# Substitutions in a minibinder against an ANTAR domain-containing protein

The target is an ANTAR domain-containing protein from Erysipelotrichaceae.

Target sequence: MKLNVLIVSSQRSLNQRIKEILLKESVSIITFCDRLDQIEEECKQMTYDMMIVNEDSIHDIHNLMIYHKKFSCIIVCLKHQVKESYLHQCKAHHMVILMKPIKKHVFTQILQVCIQSQLQMKENNQKLQALNQRYQELKIIHHAKYLLMEKEHLNESQAHRMIEKQAMDKRCSKLVIAQRYIKKYEEKGE

Starting binder, the first baseline: MRRLIRKAERILEAPYVSASFLRMMHRQLTRGLAEAERSGSASPETIERLRELRRRVARKLAKS

This is the structural model for those sequences.
Amino acid sequence: MKLNVLIVSSQRSLNQRIKEILLKESVSIITFCDRLDQIEEECKQMTYDMMIVNEDSIHDIHNLMIYHKKFSCIIVCLKHQVKESYLHQCKAHHMVILMKPIKKHVFTQILQVCIQSQLQMKENNQKLQALNQRYQELKIIHHAKYLLMEKEHLNESQAHRMIEKQAMDKRCSKLVIAQRYIKKYEEKGE
Amino acid sequence: MRRLIRKAERILEAPYVSASFLRMMHRQLTRGLAEAERSGSASPETIERLRELRRRVARKLAKS
């Protein structure tokens, strides 16, 4: 399990330090951007897990908040405070605001906590995606059984065995067999 | 194809790319080449660019 990280900064001096910290963690790619307006194009080219923004100030923090659904974590390092009205919105949008200067060991610990949280979230999301896919497959199989019961005048046990036997005989998954029965019965003059 | 080319170019320029990510990129380029050759609609220039990018990825992977 590894993270894809985008670093956005007009100031190259800190980028190397951030890269060095990240290289000690579970990271698959680190990409640099110079300007905030490059973020949208980068997101079209790749999926990222984490964004780290390093600027002295940001005119409108709202331009970063729009990315809360594209990044599981957004860390923003600034010299100048954002308006108090924005701080509550940042929390709701998975944004962590860090005020510079920050001691190296403090920044390293914050980054490590964020990375470990993101690795756990990524693992959990992959498990949820796998479970959802299995649920959708079971729905399709159940639909095919119902069509077999209705169209072939079978009980549930008979429909179940028929799908299992066909899957074994044709050496394919129950999902493939179910999809064939659904196509057969739903394309037949309906 | 144009998005795959741009992705590969960006990855080759990135400050850090893991070996596992380079292997994934190589597989994507191999798949894209097979599709481009099968379709017959991709220009010779596009096919050669994809081959060049795949060679660069393989070379970078060999050094990692």
């Amino acid at each position: 399990m590894k993270l894809n990280v985008l670093i956005v900064s007009s100031q190259r001096s800190l980028n190397q330090r951030i890269k060095e910290i990240l290289l000690k963690e579970s990271v698959s790619i680190i990409t640099f951007c110079d300007r905030l307006d490059q973020i949208e194009e980068e997101c079209k080219q790749m999926t990222y897990d984490m964004m780290i923004v390093n600027e002295d100030s940001i005119h409108d923090i709202h331009n970063l908040m729009i990315y809360h659904k594209k990044f599981s974590c957004i860390i923003v390092c600034l010299k100048h405070q954002v308006k108090e009205s924005y701080l509550h919105q940042c929390k709701a949008h998975h944004m962590v605001i860090l005020m510079k200067p920050i001691k190296k060991h403090v920044f390293t610990q914050i980054l490590q906590v964020c990375i470990q949280s993101q690795l756990q979230m990524k693992e959990n999301n992959q498990k949820l995606q796998a479970l959802n896919q299995r649920y959708q497959e079971l729905k399709i199989i159940h639909h095919a059984k119902y069509l077999l019961m209705e169209k072939e005048h079978l009980n549930e046990s008979q429909a179940h065995r028929m799908i299992e036997k066909q899957a074994m005989d044709k050496r394919c998954s129950k999902l493939v067999i179910a999809q064939r029965y659904i196509k057969k019965y739903e394309e037949k003059g309906e | 194809m144009r998005r795959l080319i741009r992705k590969a170019e960006r990855i080759l320029e990135a400050p850090y790319v893991s070996a596992s990510f380079l292997r994934m990129m190589h597989r994507q380029l191999t798949r894209g080449l097979a599709e481009a050759e099968r379709s017959g609609s991709a220009s010779p220039e596009t096919i050669e660019r994809l081959r060049e990018l795949r060679r660069r990825v393989a070379r970078k992977l060999a050094k990692s």

All structures and outcomes here are computed predictions, not measurements.

## Trial 1: P15W

In the computational model, does P15W tighten or loosen the complex?

Prediction: It tightens the complex and becomes the baseline.

Pro15, in the binder's strand, touches the target's Lys19 and Phe32, and its backbone hydrogen-bonds to Lys19. Tryptophan gives up that bond but also reaches the target's Ile7, Asn15 and Ile30, forming a backbone hydrogen bond with Ile30. The broad ring probably covers this largely hydrophobic patch better, and tryptophan has the backbone NH that proline lacks.

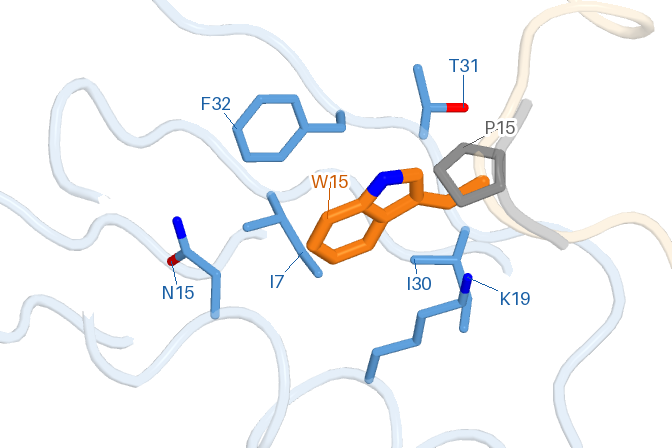
P15W near Ile7, Lys19, Ile30 and Phe32, with the old side chain gray, the new one orange and target residues blue. In every panel, a dashed line is a polar contact in that particular model; the text follows the consensus of the predictions, so the two can differ.

## Trial 2: S18Q

Is predicted binding better after S18Q, or not?

Prediction: It is worse, and the baseline stays.

Ser18, in the loop after the binder's strand, rests against the target's Ser28, and their backbones hydrogen-bond. With glutamine, the binder has no reliable placement on the target. The longer side chain may fit this close approach poorly.

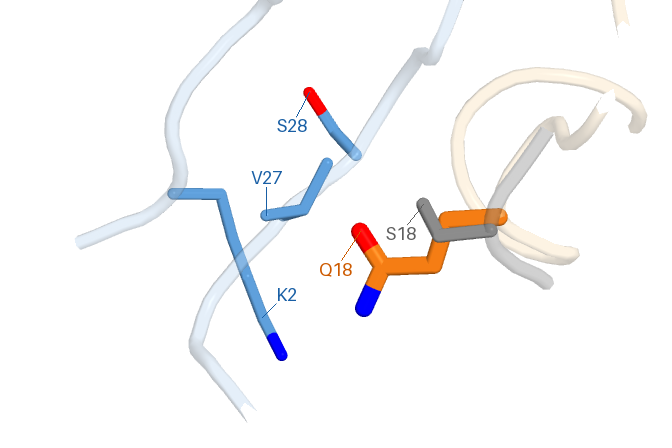
S18Q beside the target's Lys2, Val27 and Ser28.

## Trial 3: R3W

Does R3W strengthen or weaken the modelled complex?

Prediction: It strengthens it and is carried forward.

Arg3, in the binder's first helix, has no consistent contact with the target, whereas tryptophan hydrogen-bonds to the backbone of the target's Lys44. Elsewhere, the binder's Arg6 gains a salt bridge to Glu41 and its Ala14 meets Ile29 and Thr31, while its Lys7 leaves Gln45. The benefit could come from the new bond or from this wider settling.

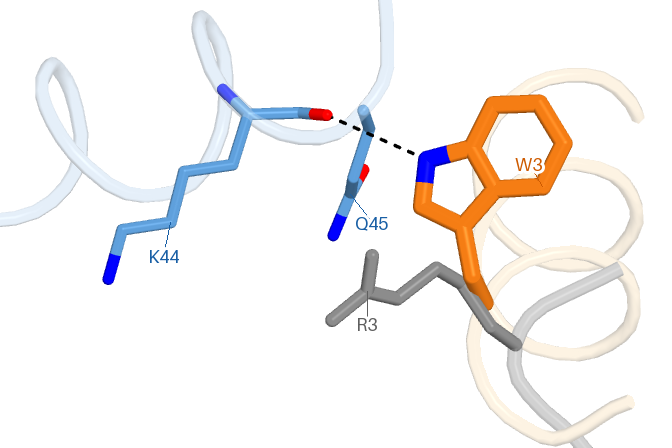
R3W near the target's Lys44 and Gln45.

## Trial 4: W15V

How is W15V expected to bind relative to the baseline?

Prediction: Binding is likely much impaired, so Trp15 stays.

The binder's Trp15 spans the target's Ile7, Asn15, Lys19, Ile30 and Phe32. Valine yields no dependable model of the complex. It is hydrophobic and suits strands, but is probably too short to cover this patch.

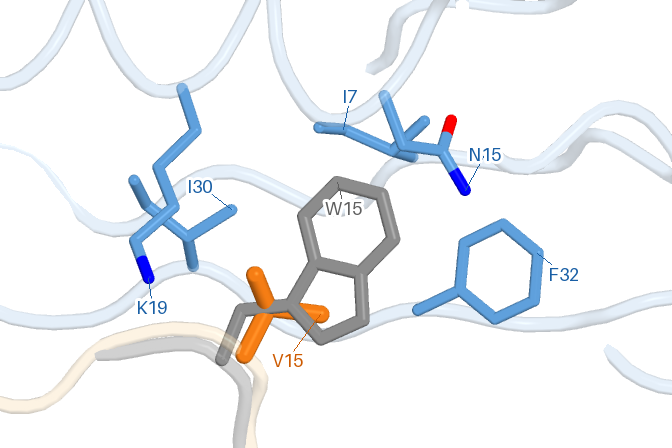
W15V facing the target's Ile7, Lys19, Ile30 and Phe32.

## Trial 5: F21S

Going by the predictions, should F21S be adopted or avoided?

Prediction: Avoided, as binding drops sharply.

Phe21, in the binder's second helix, lies against the target's Ile29 and Met46. Serine only grazes Ser28 and Ile29. The binder's Arg10 also loses its hydrogen bond to the Phe32 backbone, and its Ala14 leaves Ile29 and Thr31. This suggests that the ring both covers hydrophobic surface and steadies other parts of the interface.

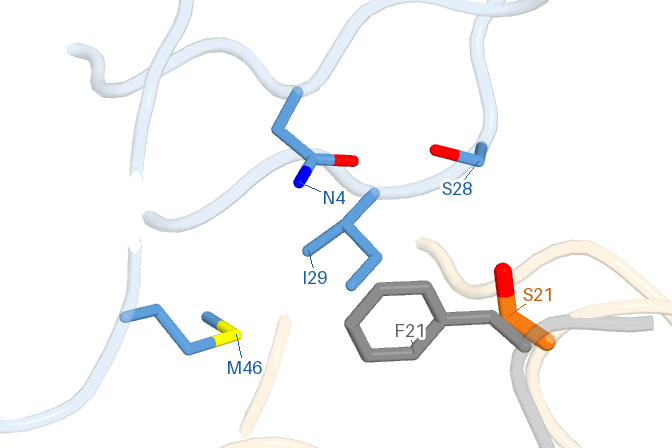
F21S near the target's Ser28, Ile29 and Met46.

## Trial 6: W15R

Does W15R make the computed complex tighter or looser?

Prediction: Much looser, so it is discarded.

Arginine has the length that valine lacks, yet the contacts of the binder's Trp15 again give way to an uncertain placement. A positive charge is plausibly unwelcome among the target's Ile7, Ile30 and Phe32, especially with Lys19 alongside.

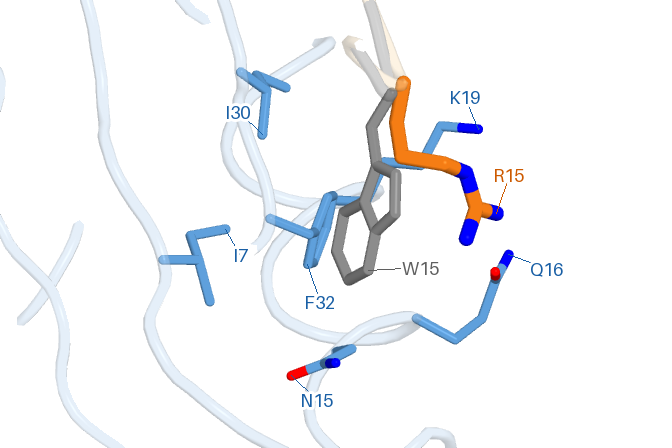
W15R among the target's Ile7, Gln16, Lys19 and Phe32.

## Trial 7: W15M

After W15M, is modelled binding better or not?

Prediction: It is worse, and the baseline keeps tryptophan.

Methionine preserves contact with the target's Lys19, Ile30 and Phe32 and the backbone bond with Ile30, and adds a backbone hydrogen bond to Lys19. However, it misses the target's Ile7 and Asn15, and the binder's Ala14 loses Thr31. A long, flexible hydrophobic chain seems to replace only part of the ring's coverage.

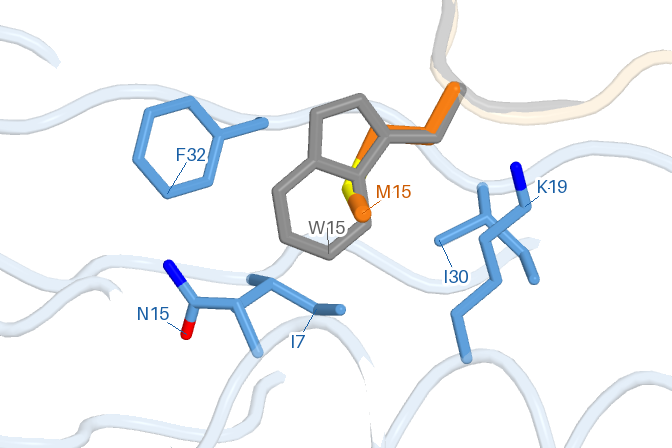
W15M against the target's Lys19, Ile30 and Phe32.

## Trial 8: S18A

Is S18A predicted to strengthen or weaken the complex?

Prediction: It weakens it greatly and is not kept.

In this baseline, the binder's Ser18 side chain hydrogen-bonds to the backbone of the target's Ser28. Alanine still touches Ser28 and keeps the backbone-to-backbone bond, but has no hydroxyl for the side-chain bond. Smallness alone is apparently insufficient here, and a polar interaction seems to matter.

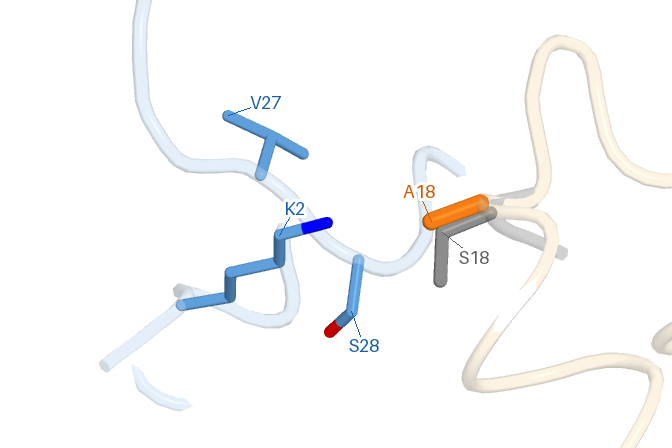
S18A next to the target's Val27 and Ser28.

## Trial 9: R10H

What is the expected binding outcome of R10H against the baseline?

Prediction: Probably far poorer binding, so Arg10 remains.

From the binder's first helix, Arg10 lies along the target's Glu42, forms a salt bridge with it and hydrogen-bonds to the Phe32 backbone. With histidine, no trustworthy arrangement emerges. Shorter and mostly uncharged, histidine presumably cannot serve both partners.

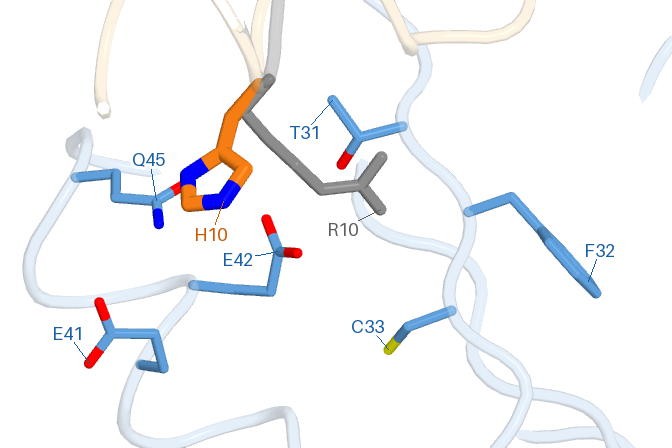
R10H laid onto the earlier design's pose, near the target's Phe32 and Glu42.

## Trial 10: R10M

Do the predictions advise for or against R10M?

Prediction: Against, because binding falls steeply.

Methionine offers much of arginine's length without its charge or hydrogen-bond donors. The links to the target's Glu42 and Phe32 disappear, and the binder takes a different pose, with its Met10 against the target's Val106 and Gln109. Together with the histidine result, this suggests that arginine's charged tip helps fix where the binder sits.

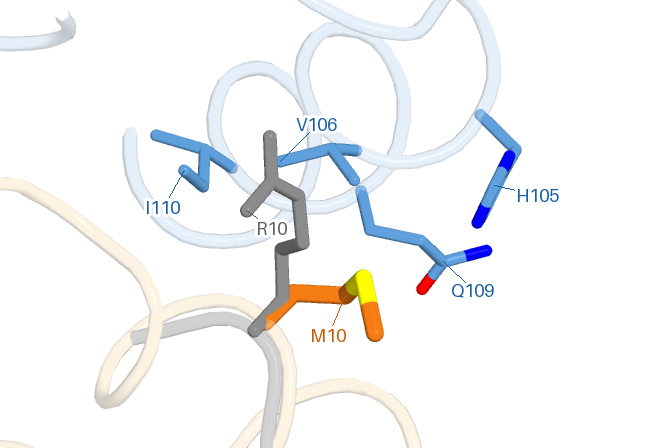
R10M with the old binder laid onto the new pose, near the target's Val106 and Gln109.

## Trial 11: W15P

In the model, does W15P tighten or loosen the complex?

Prediction: It loosens the complex markedly and is dropped.

Restoring proline removes the ring that reaches the target's Ile7 and Asn15, along with the backbone NH available to Ile30, and the binder's position becomes uncertain. The starting design does dock with Pro15 and differs only in having Arg3. The contacts do not explain that difference.

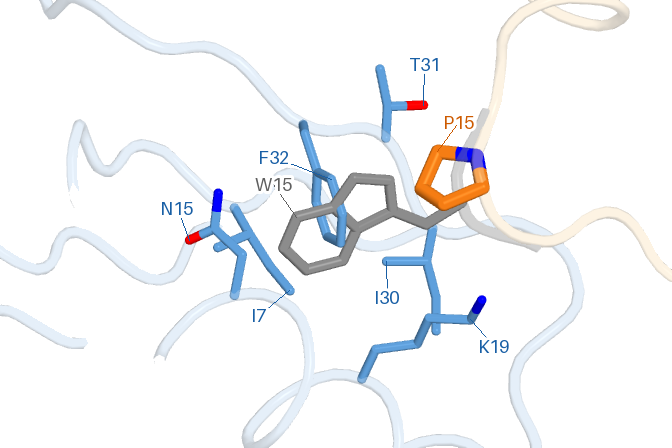
W15P near the target's Lys19, Ile30 and Phe32.

## Trial 12: A14E

Is binding expected to be better with A14E, or not?

Prediction: It is far worse, so Ala14 is retained.

Ala14, in the loop before the binder's strand, nestles against the target's Ile29 and Thr31. Glutamate leaves the model without a convincing complex. It may be too large for the space, or its charge may be costly beside Ile29 and the acidic Glu42.

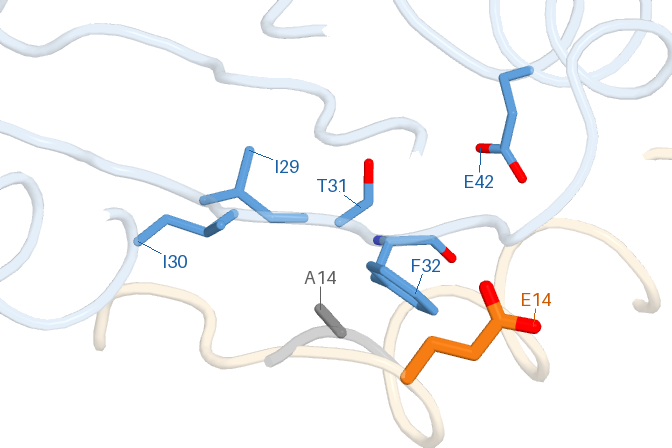
A14E laid onto the earlier design's pose, near the target's Ile29, Thr31 and Glu42.

## Trial 13: S18D

Does S18D make the predicted complex stronger or weaker?

Prediction: Stronger, and this design becomes the baseline.

Aspartate keeps the contact and backbone pairing with the target's Ser28. It trades serine's side-chain hydrogen bond for a salt bridge to the target's Lys2, while the binder's Ala14 loses Thr31. The charge pair probably outweighs these losses. Taken with alanine and glutamine, this points to a short polar side chain that can reach a partner.

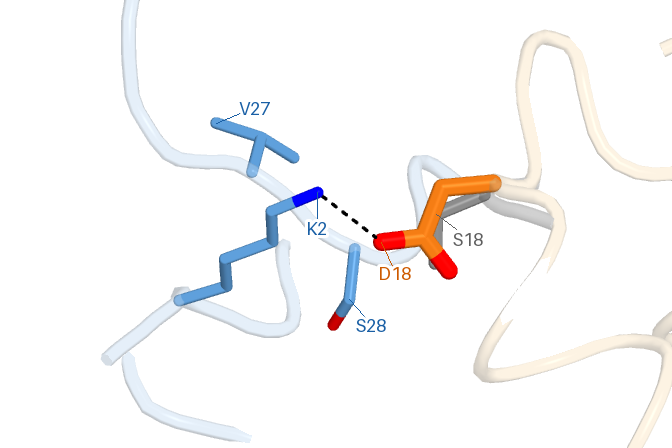
S18D beside the target's Lys2 and Ser28.

## Trial 14: F21V

How should F21V compare with the baseline in predicted binding?

Prediction: It is likely much weaker, so Phe21 stays.

Valine touches the target's Ile29, just as Phe21 does in this baseline. The losses lie along the binder's first helix: Arg6 loses its salt bridge to Glu41, Arg10 its bond to the Phe32 backbone, and Ile11 its contact with Ile29. As with serine, a smaller residue may leave that helix poorly supported.

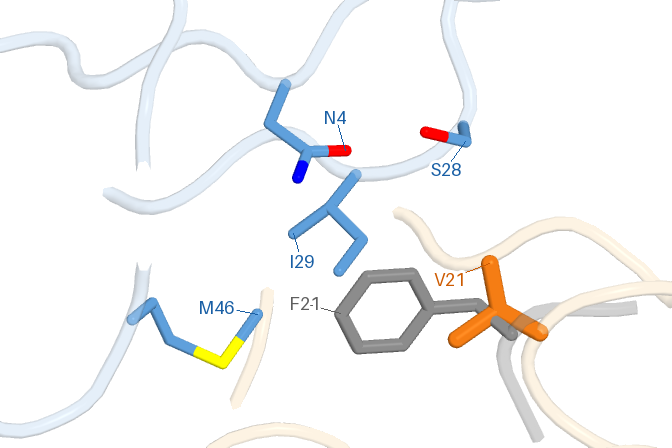
F21V near the target's Ile29 and Met46.

## Trial 15: Y16W

On the computed evidence, should Y16W be avoided or adopted?

Prediction: Avoided, since binding declines substantially.

Tyr16, in the binder's strand, touches the target's Leu23, Ser28 and Ile30 and pairs with the Ile30 backbone. Tryptophan keeps all of this and adds Val27. The binder's Arg10 also gains Thr31 and its Trp15 a backbone bond to Lys19, though its Arg6 loses the Glu41 salt bridge. These contacts do not readily explain so large a decline; the bulkier ring may strain the fit.

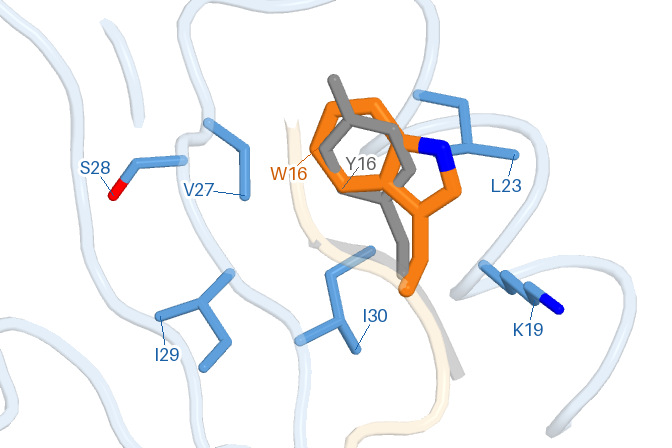
Y16W near the target's Leu23, Val27, Ser28 and Ile30.

## Trial 16: Y16M

Does Y16M tighten or loosen the modelled complex?

Prediction: Neither; it is about the same, and the baseline keeps Tyr16.

Methionine maintains tyrosine's contacts with the target's Leu23, Ser28 and Ile30, including the backbone pairing, and adds Val27. An aromatic ring therefore seems dispensable here. Tryptophan reaches the same residues with a very different result, so shape and flexibility may matter more than which residues are touched.

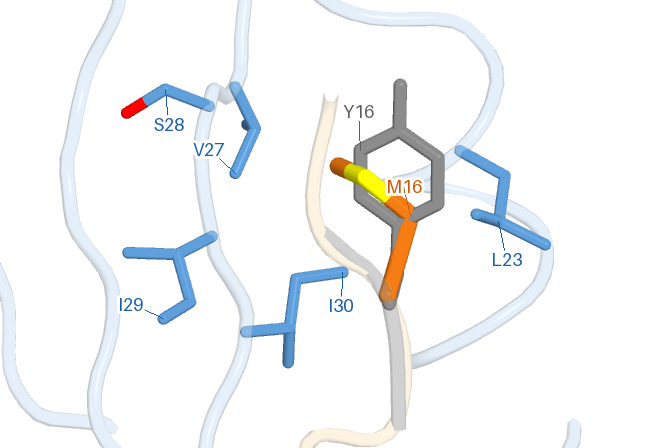
Y16M against the target's Leu23, Val27, Ser28 and Ile30.

## The final design

The best design carries P15W, R3W and S18D. It is predicted to bind far better than the starting binder, with a confidently modelled interface.

Final sequence: MRWLIRKAERILEAWYVDASFLRMMHRQLTRGLAEAERSGSASPETIERLRELRRRVARKLAKS

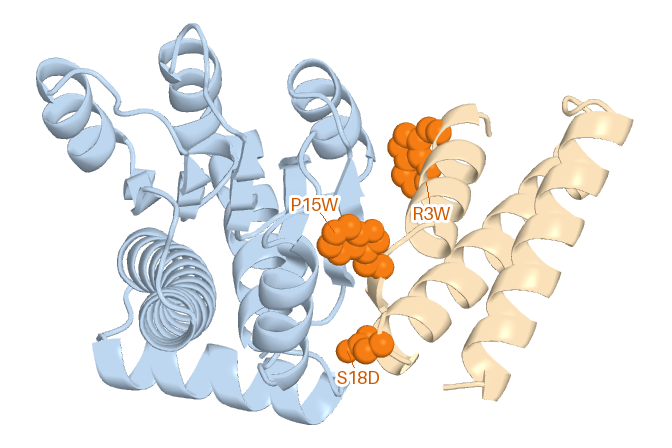
The whole final complex, with the target pale blue, the binder pale orange and the side chains changed by R3W, P15W and S18D as orange spheres.

## What this target wants from a binder

The predictions favor a binder whose strand and following loop pair with the target's backbone at Ile30 and Ser28. Binder position 15 does best with tryptophan's broad ring over the target's Ile7, Asn15, Lys19, Ile30 and Phe32; methionine falls short, and valine, arginine and proline fare far worse. Position 16 accepts tyrosine or methionine, but tryptophan is disfavored. Position 18 favors a short polar residue, preferably aspartate paired with the target's Lys2, over alanine or glutamine.

Around the target's Ile29, the predictions favor the binder's bulky Phe21 over serine or valine and its small Ala14 over glutamate, with Ile11 and Val17 adding hydrophobic contact. On the binder's first helix, Arg10 links the target's Glu42 and Phe32 backbone in a way that neither histidine nor methionine reproduces, and Arg6 pairs with Glu41. Tryptophan is favored over arginine at binder position 3, although it has no steady target contact in the final model and its role remains uncertain.